A lysine on an exposed strand, flanked by a phenylalanine and a valine, marked the binding site on the target, the large ribosomal subunit protein bL21 from Bacteroidota. The binder was a nanobody, numbered here sequentially along its chain. Every structure, and every gain, loss or lack of change in binding, was computed rather than measured.

Target sequence: MFAIVDIAGQQFKVKQNDSLFVHRLQGNPGDSVQPKVLMTSNGGSLNMNGSVQAEIMEHLQGDKVITFHKKRRKGYTKKIGHREALTKIRITSLA

Starting nanobody: QVQLQESGGGLVQAGGSLRLSCAASGNTFSILLMGWYRQAPGKEREFVAGIEYTKTVSADSVKGRFTISRDNAKNTVYLQMNSLKPEDTAVYYCAAIIEDSNELYWGQGTQVTVSS

Folding the sequences together gives this model.
């Protein structure tokens, strides 16, 4: 069983217990969210009236790589690039 | 690894018909479901219709007017659009869902314009 959901302007295919990165959501880790469900498929039975629950796991930003450091010994390397505001979510139920 | 190519868009008068096609190539045996979405200027992308094997689903706004079908031998889906209305004007995107991905695969889109 899977669903197609719209999260923050992007569409995703999700199954129960999937974890995925989406554009930044409002809320705190531990909060529940209900993505808009576009359709569900259950063993080839398609419909548009399903529901999905997800939990916010953490918020992330794409960090700049601040000059390459030796992270394997005592330092760290962070990627220098575009800052992307992301949220990691986990699909907790799908019906 | 999956490429989608839409075709069949164009300008049509209200009440007319168009048939869109979406040909899939590449690693097509992993495709679970294909479908059509549309996006009008300044609006969010909207689901139109989807097909998994022989089972179909359509948005309420197009039920009775649009029919989705599939030619599995050609890995091609079709959207037959009848009784077109100006509000059907949009870029129509083909999408594919594959087994081991959370992301949808998209075509580049084909413009449909319905004039009154």
């Amino acid at each position: 069983m899977f669903a197609i959901v719209d999260i923050a302007g992007q569409q995703f295919k999700v199954k129960q217990n999937d974890s995925l990165f989406v554009h930044r959501l409002q809320g705190n880790p531990g909060d529940s969210v209900q993505p808009k469900v576009l359709m569900t498929s259950n063993g080839g039975s398609l419909n548009m009236n399903g529901s999905v629950q997800a939990e916010i796991m953490e918020h992330l930003q794409g960090d700049k790589v601040i000059t390459f450091h030796k992270k394997r010994r005592k330092g760290y390397t962070k990627k220098i690039g575009h800052r992307e505001a992301l949220t990691k979510i986990r699909i907790t139920s799908l019906a | 690894q999956v490429q989608l190519q839409e075709s069949g868009g164009g300008l049509v008068q209200a009440g007319g018909s168009l048939r869109l096609s979406c040909a899939a190539s590449g690693n097509t045996f992993s495709i679970l479901l294909m479908g059509w979405y549309r996006q009008a200027p300044g609006k969010e992308r909207e689901f139109v219709a989807g097909i998994e094997y022989t089972k179909t689903v359509s948005a309420d706004s197009v039920k009775g007017r649009f029919t989705i079908s599939r030619d599995n031998a050609k890995n091609t889906v079709y959207l037959q659009m009848n009784s077109l209305k100006p509000e059907d004007t949009a870029v129509y995107y083909c999408a594919a869902i594959i087994e081991d991905s959370n992301e949808l695969y998209w075509g580049q889109g084909t413009q449909v314009t319905v004039s009154s």

At the start, the binder's CDR3 lay along target Gln11 to Lys13, while Leu33 in CDR1, framework Phe47 and Val57 in CDR2 covered a hydrophobic patch formed by target Phe2, Met39, Leu46 and Met48. Each design was compared with the baseline, the best design up to that point.

Replacing Ser58 with Thr in CDR2 was predicted to leave binding about the same. Both residues only grazed target Met48, so the added methyl group probably had little to act on.

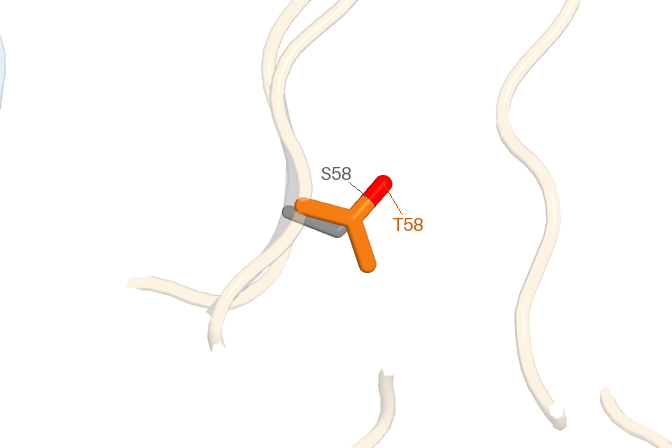
Ser58 to Thr, with no target residue near enough to draw; close-ups show the old side chain in gray, the new one in orange and target residues in blue. In every panel, a dashed line is a polar contact in that particular model; the text follows the consensus of the predictions, so the two can differ.

Asn102 to His with Leu104 to Ile, both in CDR3, gave a poorer predicted binder. Asn102 had paired its backbone with that of target Lys13 and also hydrogen-bonded to Asp18. Leu104 had rested against target Ile4, Gln11, Phe12 and Lys13. The variant could not be placed reliably, and neither replacement could be blamed alone.

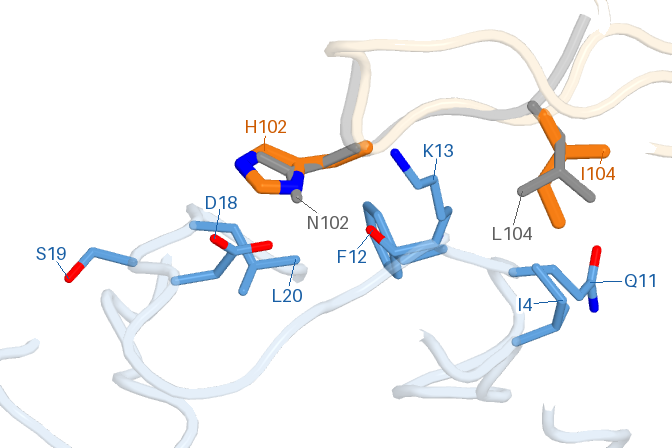
Asn102 to His and Leu104 to Ile, with target Ile4, Gln11, Phe12, Lys13 and Asp18.

Asp100 to Tyr was predicted to be tolerated, with no clear gain. The aspartate had only brushed target Lys13 and the tyrosine made no lasting contact, suggesting that this CDR3 side chain contributed little.

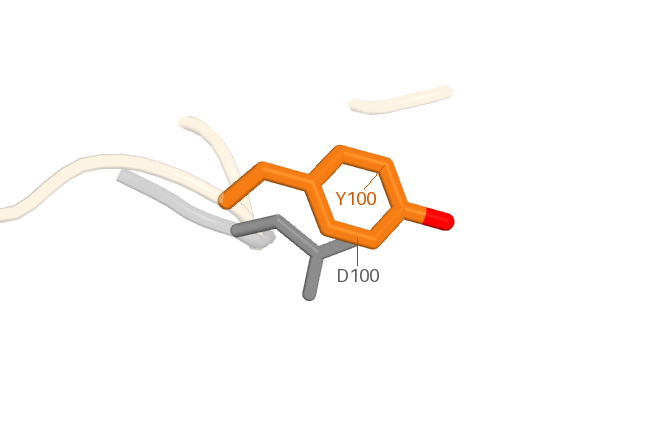
Asp100 to Tyr, with no target residue near enough to draw.

Ser101 to Arg with Leu104 to Arg was predicted to be severely damaging. Ser101 had made a backbone hydrogen bond to target Lys13, and Leu104 had supplied nonpolar contact beside it. No dependable binding mode remained. Adding positive charges near a lysine may have contributed.

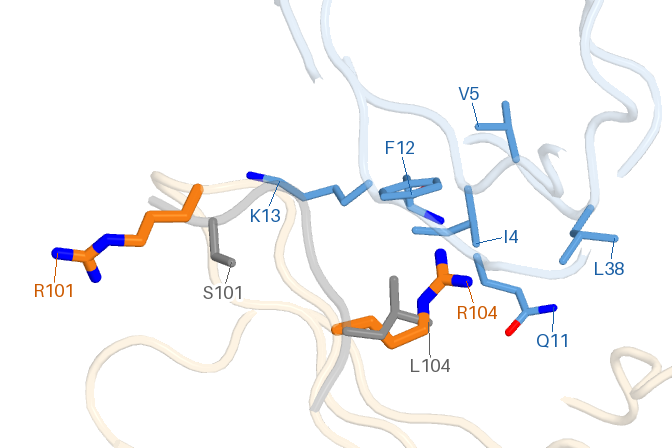
Ser101 to Arg and Leu104 to Arg, laid onto the baseline's pose, with target Ile4, Gln11, Phe12 and Lys13.

Glu99 to Pro with Ser101 to Glu was predicted to strengthen binding. Glu99 had made no stable contact, whereas the backbone of Pro99 hydrogen-bonded to target Lys13. Position 101 lost its own bond to that lysine and now only skimmed it. Elsewhere, binder Leu32 reached target Phe2 and binder Glu103 reached Phe12. Proline restricts the backbone and may have steadied CDR3, although the two replacements shared the result. Both entered the baseline.

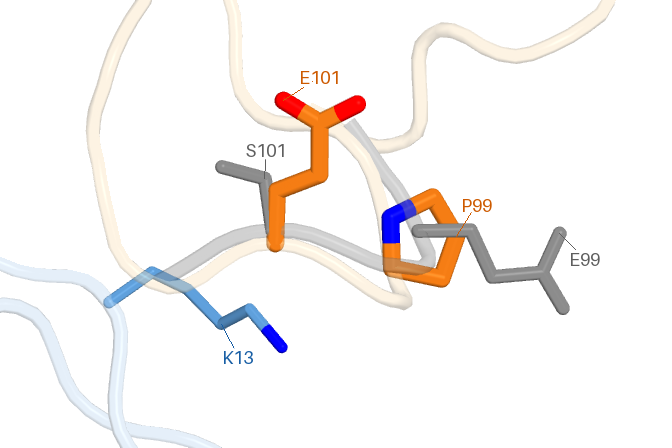
Glu99 to Pro and Ser101 to Glu, with target Lys13.

Asn102 to Ser was expected to hurt badly. The asparagine had bonded to both target Lys13 and Asp18, and with serine the complex could not be modelled confidently. A small hydroxyl side chain probably lacked the reach and bonding pattern of the amide.

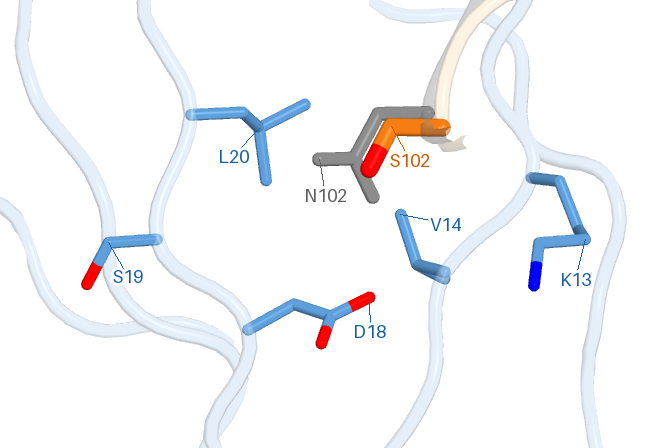
Asn102 to Ser, with target Lys13, Val14, Asp18, Ser19 and Leu20.

Lys55 to Gln in CDR2, together with Asp100 to Ile, was computed to be unfavorable. Gln55 lay against target Gly44 and Leu46 as the lysine had, position 100 stayed at the fringe of Lys13, and binder Leu104 regained contact with Lys13. These contacts did not explain the decline.

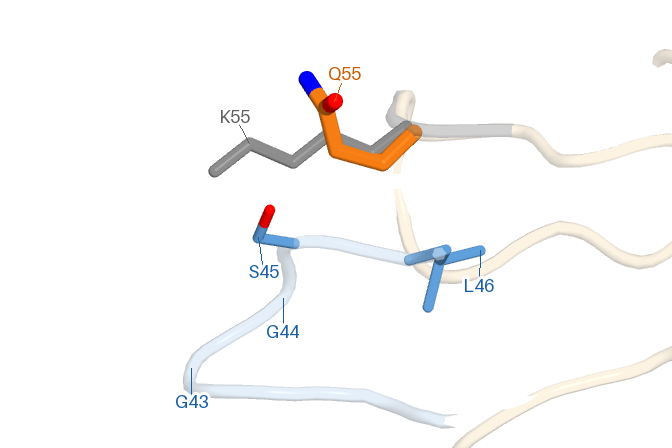
Lys55 to Gln, with target Gly43, Gly44, Ser45 and Leu46.

Lys55 to Leu with Glu101 to Asn made a much poorer predicted binder. Lys55 had touched target Gly44 and Leu46, and Glu101 had been at the margin of Lys13. The variant had no trustworthy pose, leaving the cause unresolved.

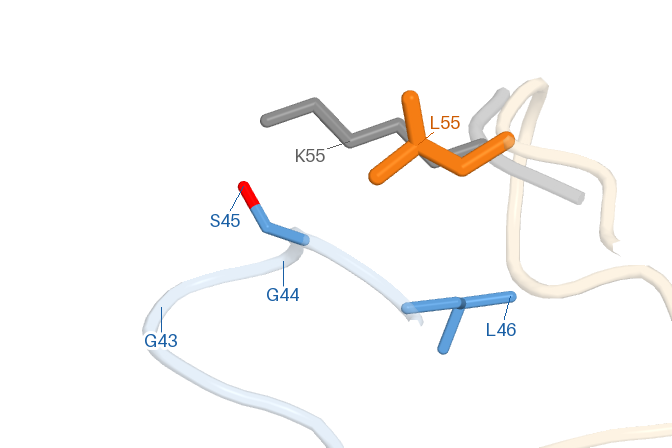
Lys55 to Leu, with target Gly43, Gly44, Ser45 and Leu46.

Leu104 to Tyr was predicted to weaken binding sharply. In the baseline, the leucine sat against target Gln11 and Phe12, while the tyrosine variant found no reliable placement. The rigid ring or its hydroxyl may have fitted poorly against the strand.

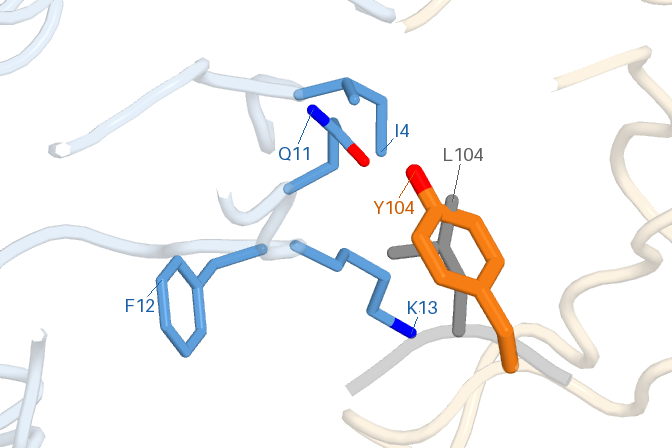
Leu104 to Tyr, with target Ile4, Gln11, Phe12 and Lys13.

Leu104 to Phe was computed to be highly unfavorable. Again, the fit against target Gln11 and Phe12 gave way to an uncertain pose. Since phenylalanine has no hydroxyl, ring shape and bulk were the likelier problem for both aromatics. Hydrophobicity alone seemed insufficient here.

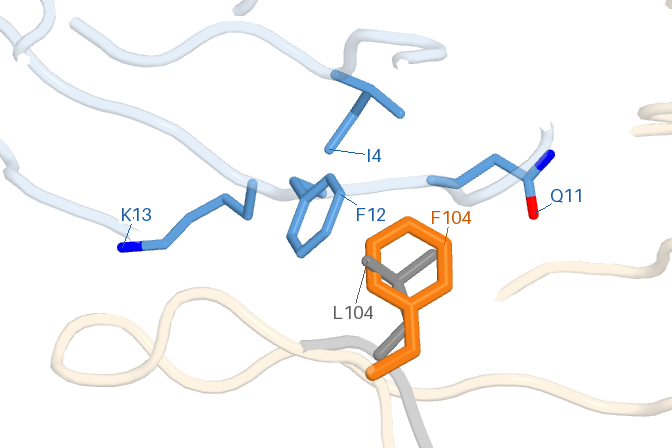
Leu104 to Phe, with target Ile4, Gln11, Phe12 and Lys13.

Leu33 to Trp with Glu101 to Val was expected to hurt greatly. Trp33 kept the leucine's contacts with target Phe2 and Met39 but traded Leu46 for Ile4, while position 101 still only grazed Lys13. Binder Tyr37 gained target Leu38, Ile97 gained Phe2, Val57 lost Asn47, and Leu104 exchanged Gln11 for Lys13. The large indole may have shifted the whole interface, though its effect could not be separated from the valine's.

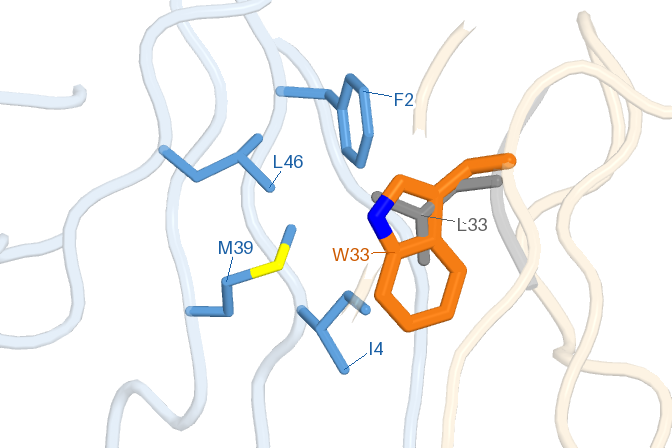
Leu33 to Trp, with target Phe2, Ile4, Met39 and Leu46.

Lys55 to Glu was predicted to be neutral. Glutamate kept the contact with target Leu46 but not Gly44, while binder Leu104 picked up Lys13 and Leu33 let go of Phe2. That a charge reversal mattered so little suggested that charge was not decisive at this position.

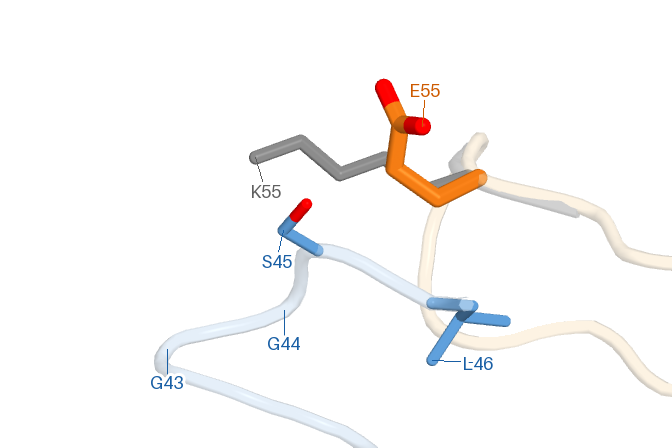
Lys55 to Glu, with target Gly43, Gly44, Ser45 and Leu46.

Pro99 to Asn was predicted to weaken binding. The backbone hydrogen bond to target Lys13 dwindled to a glancing contact, although binder Leu104 gained contact with that lysine. Because Glu101 was retained, this design showed that the proline itself mattered, perhaps by holding the loop in shape.

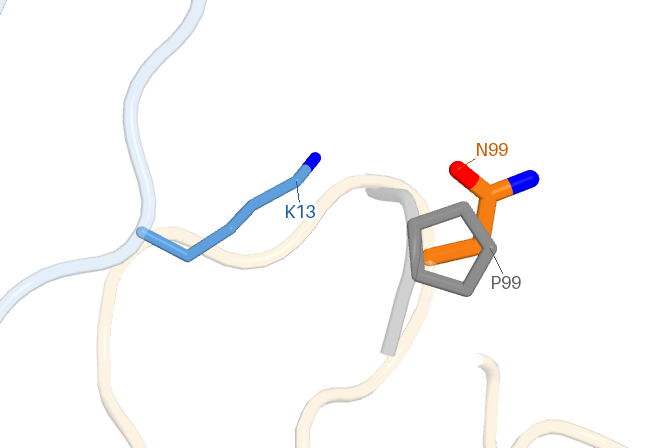
Pro99 to Asn, with target Lys13.

On its own, Leu104 to Arg was predicted to be very damaging. The leucine's contacts with target Gln11 and Phe12 were replaced by no credible pose. Like the aromatics, arginine was probably too large, and it also brought positive charge near Lys13. This replacement could have sufficed to explain the earlier result with paired arginines.

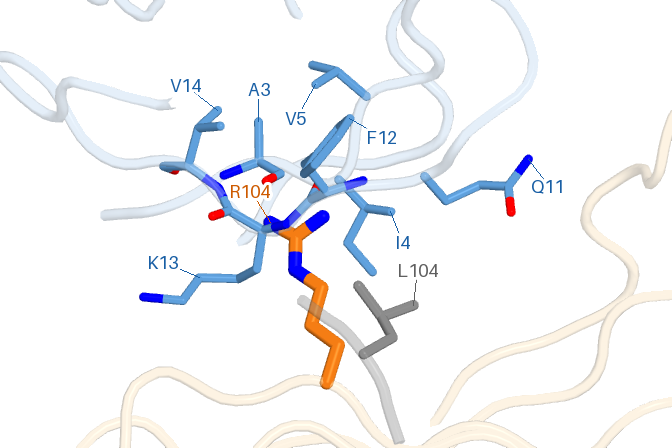
Leu104 to Arg, laid onto the baseline's pose, with target Ile4, Gln11, Phe12 and Lys13.

Lys55 to Ser gave a better predicted binder. Where lysine had leaned on target Gly44 and Leu46, serine sat against Ser45 and Leu46 and hydrogen-bonded to the Leu46 backbone. Binder Glu52 and Tyr53 now reached Gly44, and Val57 reached Met39. A short polar side chain apparently let CDR2 settle closer and make a bond not seen with Lys, Gln or Glu. Ser55 joined the baseline.

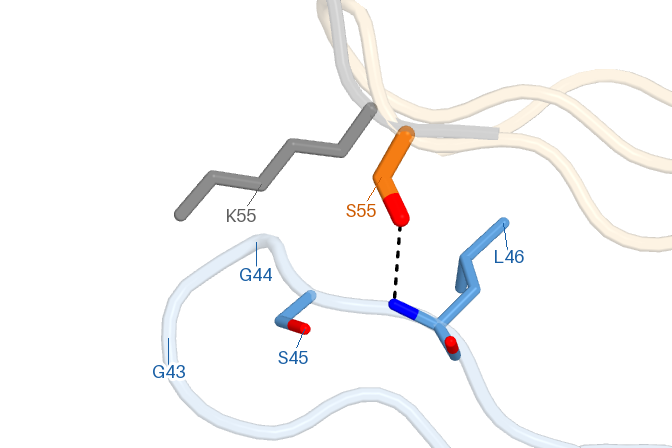
Lys55 to Ser, with target Gly43, Gly44, Ser45 and Leu46.

Asn102 to Thr was computed to be unfavorable. Threonine preserved the backbone pairing with target Lys13 but lost the further bond to that backbone, the bond to Asp18 and a contact with Leu20. As with serine, a hydroxyl seemed unable to do the amide's work.

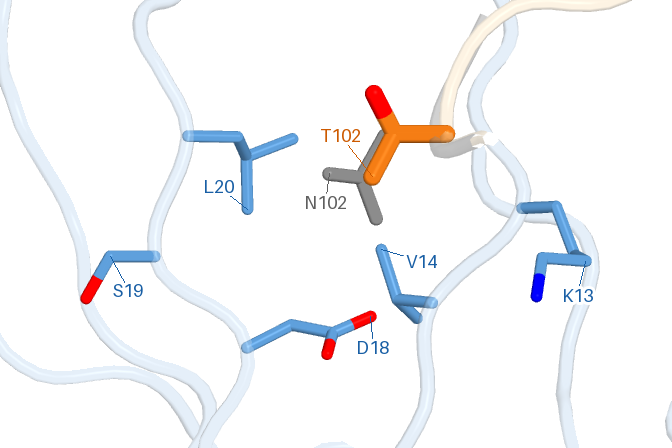
Asn102 to Thr, with target Lys13, Val14, Asp18, Ser19 and Leu20.

Ile97 to Val in CDR3 was predicted to be advantageous. Both side chains rested against target Ile4 and Lys13, so the contacts did not account for the gain, though removing one carbon may have eased a tight fit. Val97 was kept.

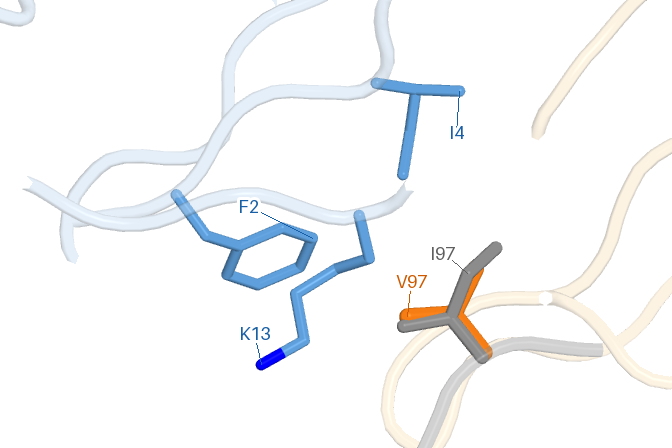
Ile97 to Val, with target Phe2, Ile4 and Lys13.

That design was the best overall. Carrying Lys55 to Ser, Ile97 to Val, Glu99 to Pro and Ser101 to Glu, it was a far better predicted binder than the starting nanobody, with a confidently modelled interface.

Final nanobody: QVQLQESGGGLVQAGGSLRLSCAASGNTFSILLMGWYRQAPGKEREFVAGIEYTSTVSADSVKGRFTISRDNAKNTVYLQMNSLKPEDTAVYYCAAVIPDENELYWGQGTQVTVSS

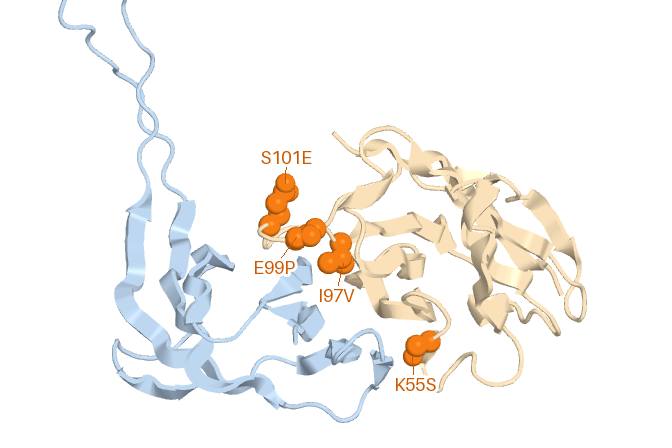
The final complex, with the target in pale blue, the binder in pale orange and the side chains that differ from the start as orange spheres.

Along the target's Gln11 to Lys13 strand, the predictions favored a closely fitted CDR3. They called for Asn102 to bond with the Lys13 backbone and Asp18, Leu104 to lie against Gln11, Phe12 and Lys13, and a compact Val97 beside Ile4. Pro99 was preferred to asparagine, perhaps for loop shape, since it was not a steady contact in the final model. Binder Tyr37, Arg45 and Trp106 also surrounded target Gln11.

Over target Phe2, Met39, Leu46 and Met48, the favored design kept hydrophobic Leu32, Leu33, Phe47 and Val57. Beside that patch, binder Glu52 bonded to target Ser41, and a small Ser55 to the Leu46 backbone. Binder positions 58 and 100 offered little in the single replacements tried. The predictions argued against aromatics or arginine at 104, against serine or threonine at 102 and, less certainly, against tryptophan at 33.